User: What chemical problem does this site on the Paenibacillus HTH LytTR-type domain-containing protein pose?

Target: MDHIIVQRKEGKKINDEAEWLKIVDIKSSSKELINGKKEYKTVFHTDGGDFIYCTSNDAIMHLMHKHHGLVVVDRGRMGNLYHAEHIDYEKGKMFFDVQANDYIEIIGDSRKSVVKEYFKKLFGKK

Starting binder: DIDFIEVFFELLSDPELLKEFLQNFKQLLENFFLVVEFLEEEYREELESGDESEEEAEERFEEQIEEAVEDFKEILAMFLRQWARKVREFAEQQ

The predicted pose of the binder on its target:
Amino acid sequence: MDHIIVQRKEGKKINDEAEWLKIVDIKSSSKELINGKKEYKTVFHTDGGDFIYCTSNDAIMHLMHKHHGLVVVDRGRMGNLYHAEHIDYEKGKMFFDVQANDYIEIIGDSRKSVVKEYFKKLFGKK
Amino acid sequence: DIDFIEVFFELLSDPELLKEFLQNFKQLLENFFLVVEFLEEEYREELESGDESEEEAEERFEEQIEEAVEDFKEILAMFLRQWARKVREFAEQQ
């Protein structure tokens, strides 16, 4: 799985046209309430903007886990190690900028260990 | 809402447009099959663990598959709607 069909999200507005999103371009993801719906949807954050995946099924997150640099960091959240500037494992924060203003949190010692292991797999010397 | 027949007949008129459609449709199907395979593997693991009855595990699996199929229908509808517009624009240029 290298591409998924998504809709661009501009604030609260969802574009009704579909786009192909490259999974490698995803910086992070979260679950958000959309347009007053009772149900959370996955939102993908990229440097080119935000996109919504049209389903609420969690299978897509599990399929992306440890692929294309993505790793699950919390319930309903992923971060991309290829887009990470640095990771503070003591504070459990993955930063996407030098100013440390754009970050996500890694929740739980188990997930921190998974992130560490995957980081070594991606960037470790052979 | 989706005029699939119109899309189909217009695609038959242009081999390059048809090829692009089929490549993208193939990727949609592959993504769907990966979801189904994941759900099947989860079901098998639940049966092996013994944490739930076989009946409870089967019911959950059937619900998850039904949800995945409904999600795929929504994705397919968006895909076909986008292609219907693309095909009409191409036809107008001819």

Advisor: A helical minibinder must cover exposed aromatic and aliphatic groups while accommodating the charges and backbone polar groups among them. The target presents I5, Q7 and W20 on strands, M1, A18 and C54 on loops, and A59 and H62 on a helix. All structures and outcomes here are computed, with no experimental check.

User: Each trial alters the parent, the best binder so far. Binder Q27 rests on target W20, and binder F38 on target A59 and H62. Which way does predicted affinity move with Q27→D and F38→N?

Advisor: Sharply downward, with no reliable pose. Both shorter, polar replacements probably cover less of the target, but their effects cannot be separated.

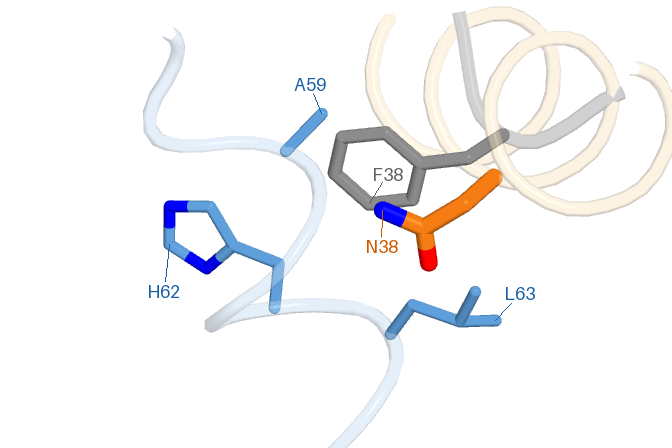
F38→N near target A59, H62 and L63, with the old side chain gray, the new orange and target residues blue. Here and below, any dashes link polar atoms that lie close in one sampled model; the discussion ignores those that don't recur across predictions.

User: Binder L28 touches target W20, E67 lies near target E39, and R85 forms a salt bridge with target E17. Does modelled binding rise after L28→E, E67→D and R85→K?

Advisor: No, it falls. K85 keeps the bridge, D67 has no steady partner, and E28 touches target I5. Binder Q27, N31 and L34 lose contacts, so a charge beside hydrophobic surface may unsettle their helix's fit.

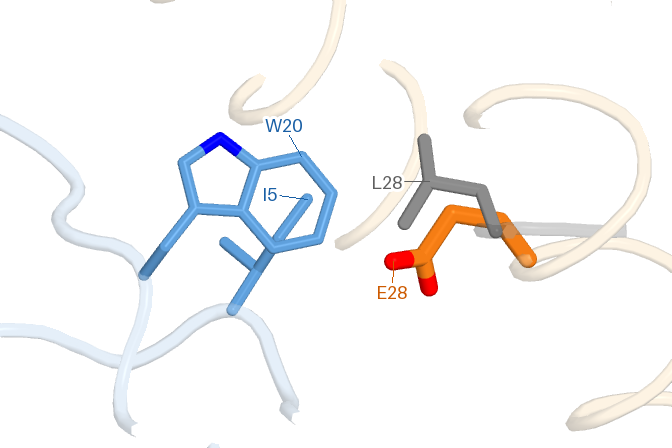
L28→E near target I5 and W20.

User: Binder L34 meets target M1, D71 meets target T55, and E74 grazes target C54. Is the target predicted to be bound less tightly after L34→F, D71→S and E74→L?

Advisor: Yes, much less tightly. No dependable pose emerges, so contacts cannot identify the cause.

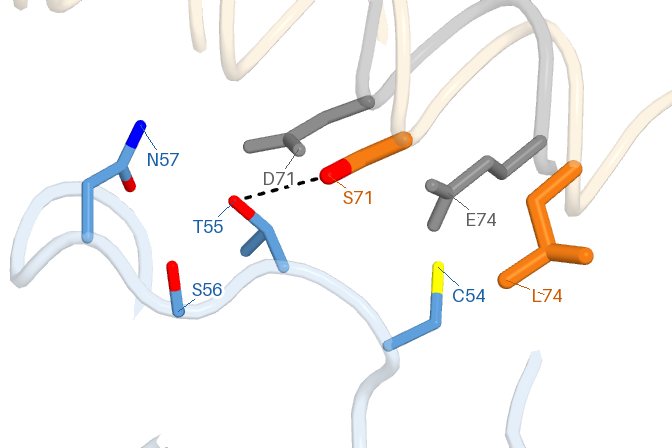
D71→S and E74→L near target C54, T55, S56 and N57.

User: Binder M78 lies against target Q7 and C54, while R81 brushes target D16. What is the predicted effect of M78→V and R81→G?

Advisor: Negative. V78 touches target Q7 and A18 but leaves C54, and G81 has no steady contact. Valine may be too short, or glycine may weaken the helix.

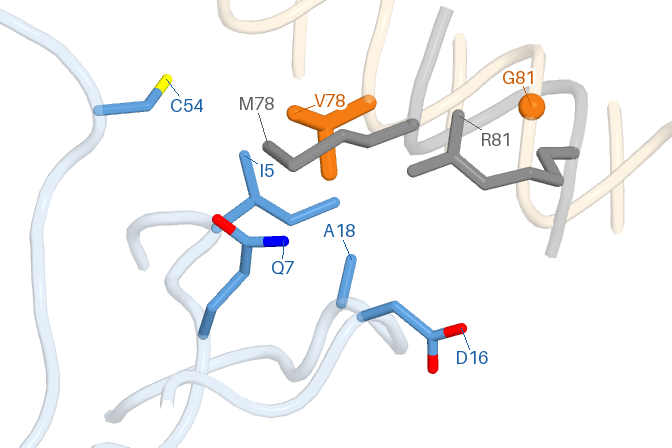
M78→V and R81→G near target Q7, D16, A18 and C54.

User: Where does computed affinity go with M78→L alone, at that contact with target Q7 and C54?

Advisor: Upward, making this the parent. L78 touches target I5, Q7 and A18, and binder F79 gains target W20, although binder Q82 stops packing against A18. Leucine plausibly fills the space with more reach than valine and less flexibility than methionine.

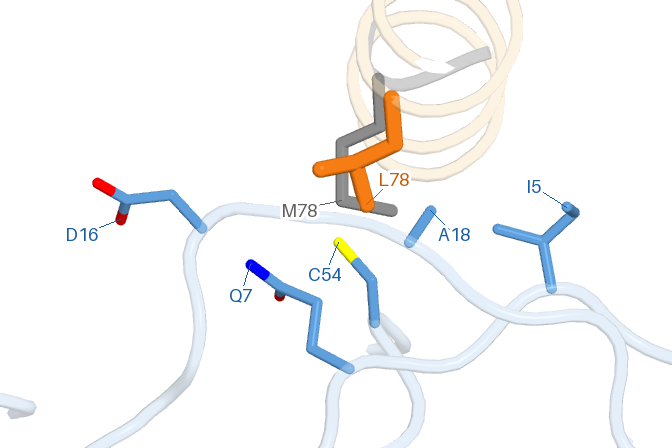
M78→L near target I5, Q7, A18 and C54.

User: Binder L28 contacts target W20, and E74 target C54. Binder N31 touches target M1 and hydrogen-bonds to the target's H3 backbone. Determine whether predicted binding rises after L28→K, N31→F and E74→I.

Advisor: No, it falls steeply, leaving no trustworthy pose. Phenylalanine cannot make that hydrogen bond, and position 28 again carries a charge. Either could contribute.

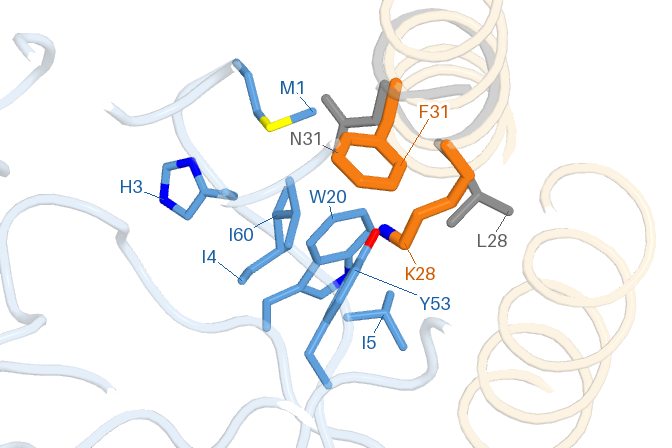
N31→F and L28→K overlaid on the parent's pose, near target M1, H3, I5 and W20.

User: Binder E67 now skims target S56 and N57. Should we expect looser binding after E67→Q?

Advisor: No, it is predicted to be about equally tight, so the parent stands. Q67 hydrogen-bonds to target S56, perhaps merely replacing a bond to water.

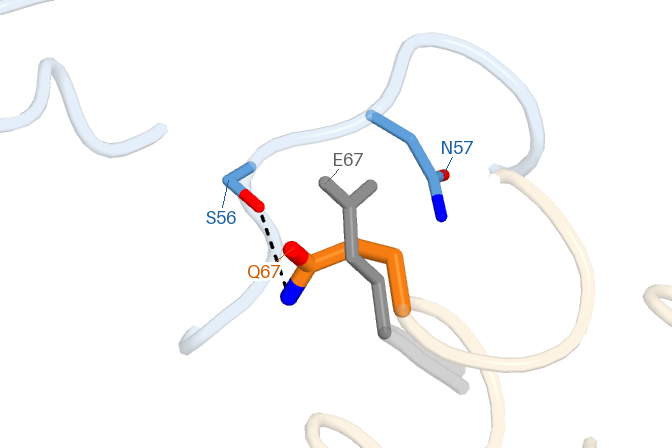
E67→Q near target S56 and N57.

User: Binder E74 touches target C54, and Q82 hydrogen-bonds to the target's A18 backbone. What is the modelled effect of E74→W and Q82→I?

Advisor: Neutral, so neither is kept. W74 still touches C54, while I82 meets target I5, A18 and E19. Added packing may offset the lost hydrogen bond.

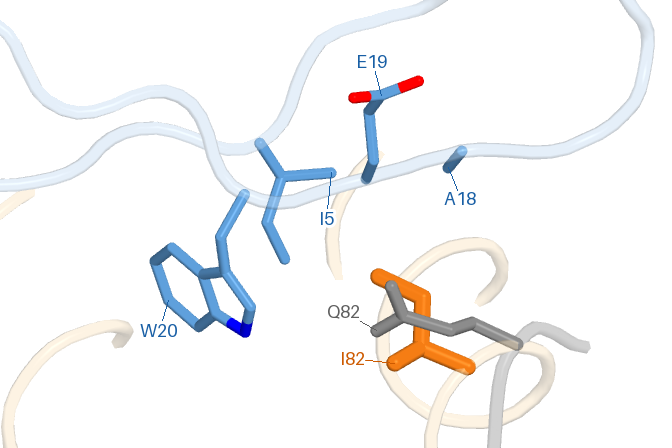
Q82→I near target I5, A18, E19 and W20.

User: Binder A77 has no steady partner, and E74 still meets target C54. Which way does predicted affinity move with E74→K and A77→G?

Advisor: It stays about level, and the parent remains. G77 makes no steady contact, and K74 sits near the like charge of target K41. Any repulsion is apparently tolerated.

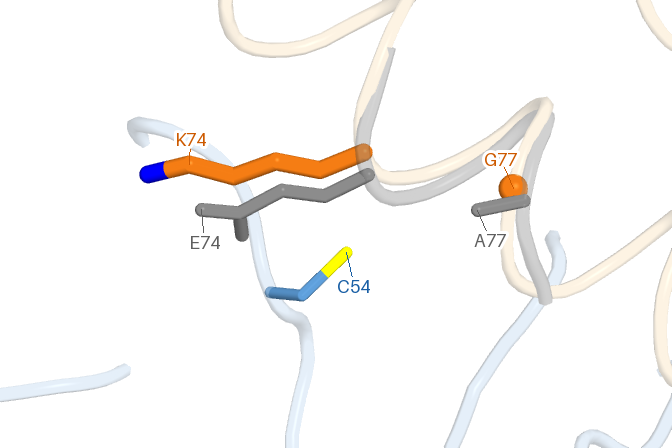
E74→K and A77→G near target C54.

User: Binder I75 lies on target I5 and Y53, R85 pairs with target E17, and E89 has no steady partner. Does computed binding rise after I75→N, R85→H and E89→R?

Advisor: Yes, and all three enter the parent. N75 keeps I5, while H85 and R89 lack steady contacts. Binder Q27 gains target H3 and binder D71 gains target C54 and S56, though binder L78 loses I5. The binder may seat better overall, but no single substitution can be credited.

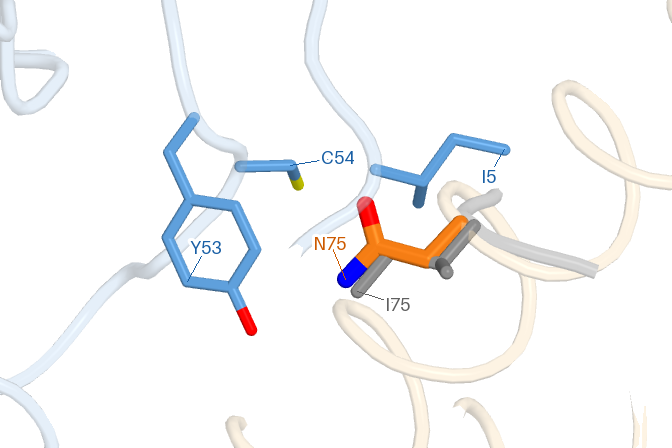
I75→N near target I5, Y53 and C54.

User: Binder L78 now rests against target Q7 and A18. Is the predicted grip weaker after L78→S?

Advisor: Yes, far weaker, with no convincing pose. This lone substitution shows the position matters. Small, polar serine probably leaves empty the space leucine fills.

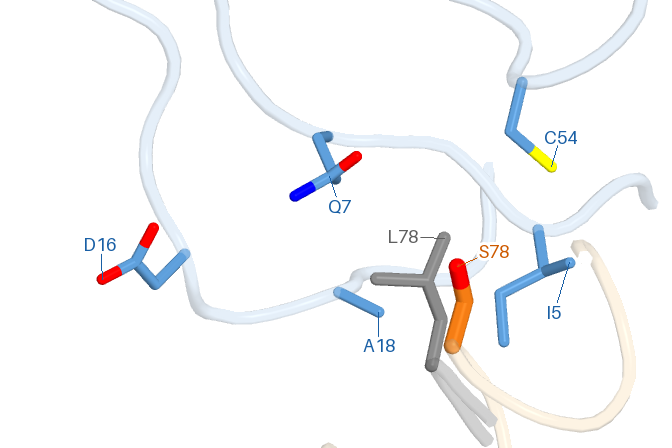
L78→S near target I5, Q7 and A18.

User: Binder N24 touches target W20. Binder Q82 touches target A18 and hydrogen-bonds to its backbone and to W20. How do N24→D and Q82→Y affect modelled binding?

Advisor: Positively, and both are carried forward. D24 touches and hydrogen-bonds to W20, while Y82 lies against A18 and W20. Binder L28 leaves W20, and binder H85 reaches target E17. An acceptor for the indole NH and a neighbouring aromatic ring plausibly suit tryptophan, though neither is tested alone.

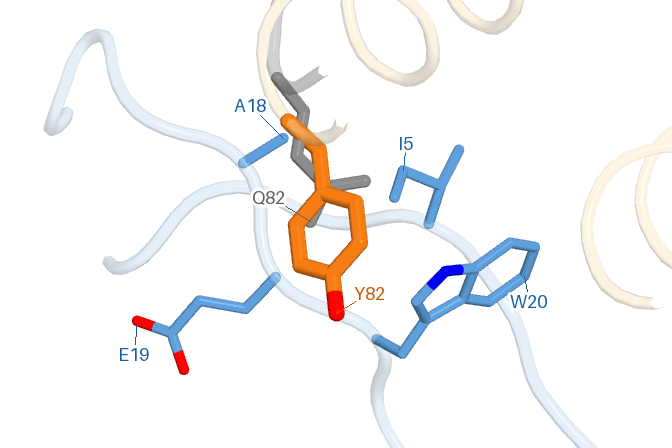
Q82→Y near target I5, A18, E19 and W20.

User: Binder F8 and V36 lack steady target contacts, while R81 hydrogen-bonds to the target's D16 backbone. Where does predicted affinity go with F8→L, V36→L and R81→N?

Advisor: Essentially nowhere, so none is kept. Neither leucine engages the target, and binder L78 regains target I5. N81 bonds to the target's A18 backbone instead, perhaps an even exchange.

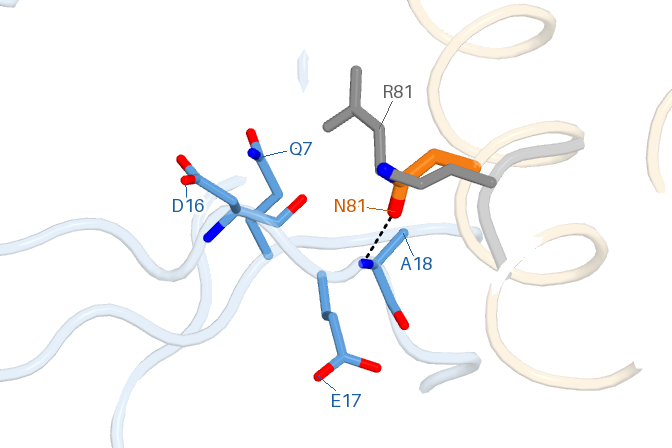
R81→N near target Q7, D16, E17 and A18.

User: Binder L39 grazes target N57, and R89 grazes target E17. Determine whether modelled binding rises after L39→F and R89→E.

Advisor: Yes, it rises, giving a new parent with glutamate restored at 89. F39 only brushes target S56, and E89 has no steady partner. Binder F38 gains target D58, while binder E67 and D71 lose interactions with S56. These contacts do not readily explain the gain.

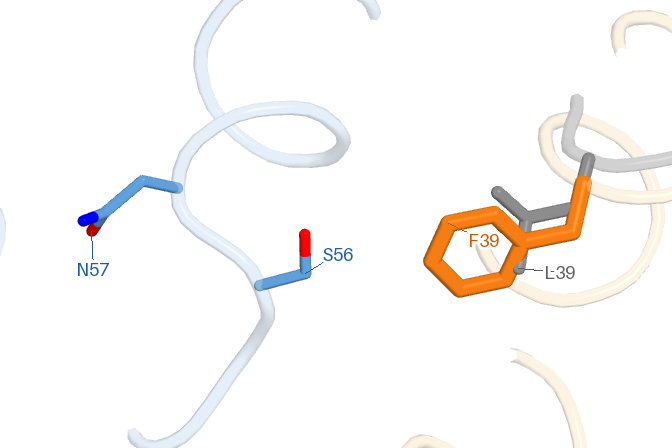
L39→F near target S56 and N57.

User: Binder L29 has no steady target contact, E74 touches target C54, and R81 bonds to the target's D16 backbone. Is binding expected to loosen after L29→E, E74→K and R81→N?

Advisor: Yes, the prediction is looser. K74 again approaches target K41, N81 bonds to the target's A18 backbone, and binder D71 and N75 lose contacts with C54. Earlier parents tolerated K74 and N81, so E29 may disturb the binder's own packing despite making no steady target contact. The combination could equally be responsible.

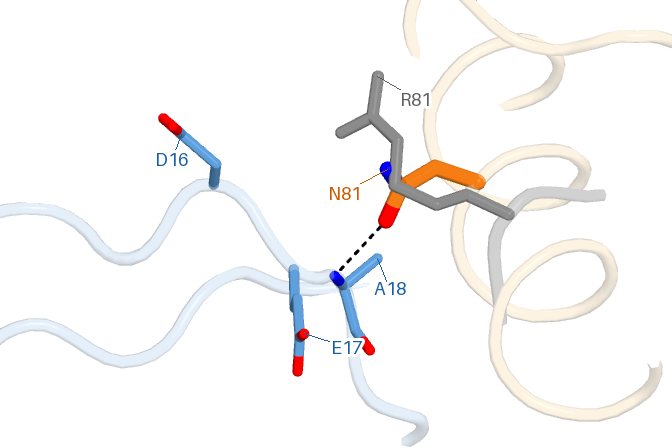
R81→N near target D16, E17 and A18.

User: Binder F38 covers target D58, A59 and H62. What is the predicted effect of F38→Y?

Advisor: Neutral, so phenylalanine stays. Y38 covers the same residues, suggesting that the ring does the work and the hydroxyl adds little.

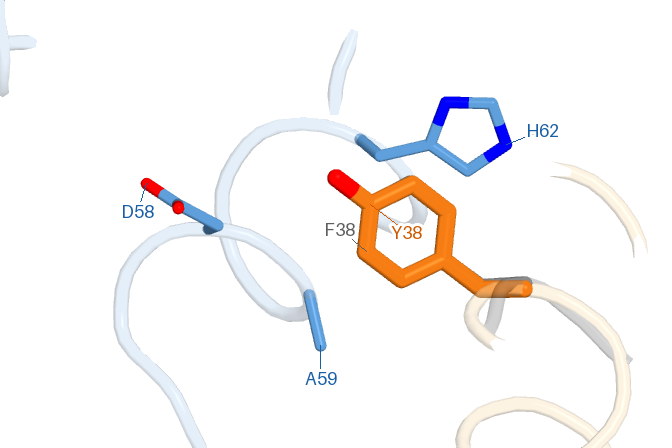
F38→Y near target D58, A59 and H62.

User: Which design is best overall?

Advisor: The parent from the L39→F trial, which carries N24→D, L39→F, I75→N, M78→L, Q82→Y and R85→H. It is predicted to bind far better than the start, with a confidently modelled interface.

Final binder: DIDFIEVFFELLSDPELLKEFLQDFKQLLENFFLVVEFFEEEYREELESGDESEEEAEERFEEQIEEAVEDFKENLALFLRYWAHKVREFAEQQ

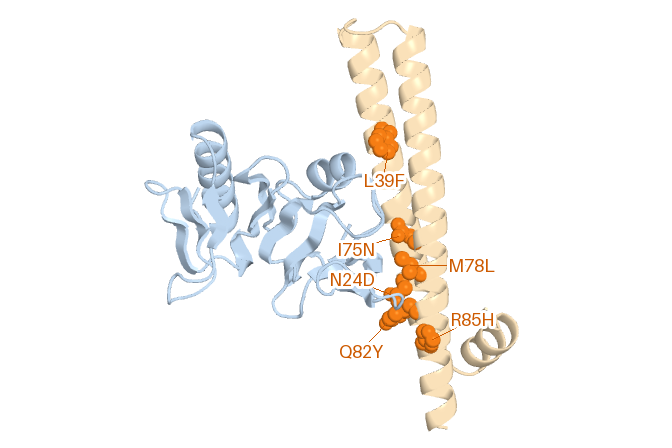
The final complex, with the target pale blue, the binder pale orange and side chains differing from the start as orange spheres.

User: What does this target want from a binder?

Advisor: The predictions most clearly favor leucine at binder position 78, against target Q7 and A18. They also favor surrounding target W20 with binder D24, Q27, F79 and Y82, combining hydrogen bonding with aromatic packing. An aromatic ring at binder 38 suits target D58, A59 and H62, with binder L34 and V35 covering nearby hydrophobic groups. Polar binder residues N31, N75 and R81 engage the target backbone at H3, C54 and D16, respectively.

The starting salt bridge to target E17 appears dispensable, and glutamine at binder 67 brings no predicted gain. Avoid serine at binder 78. On weaker evidence from combined substitutions, also avoid charges at binder 28 or 29, a bulky nonpolar residue at 31, and small polar residues at 38.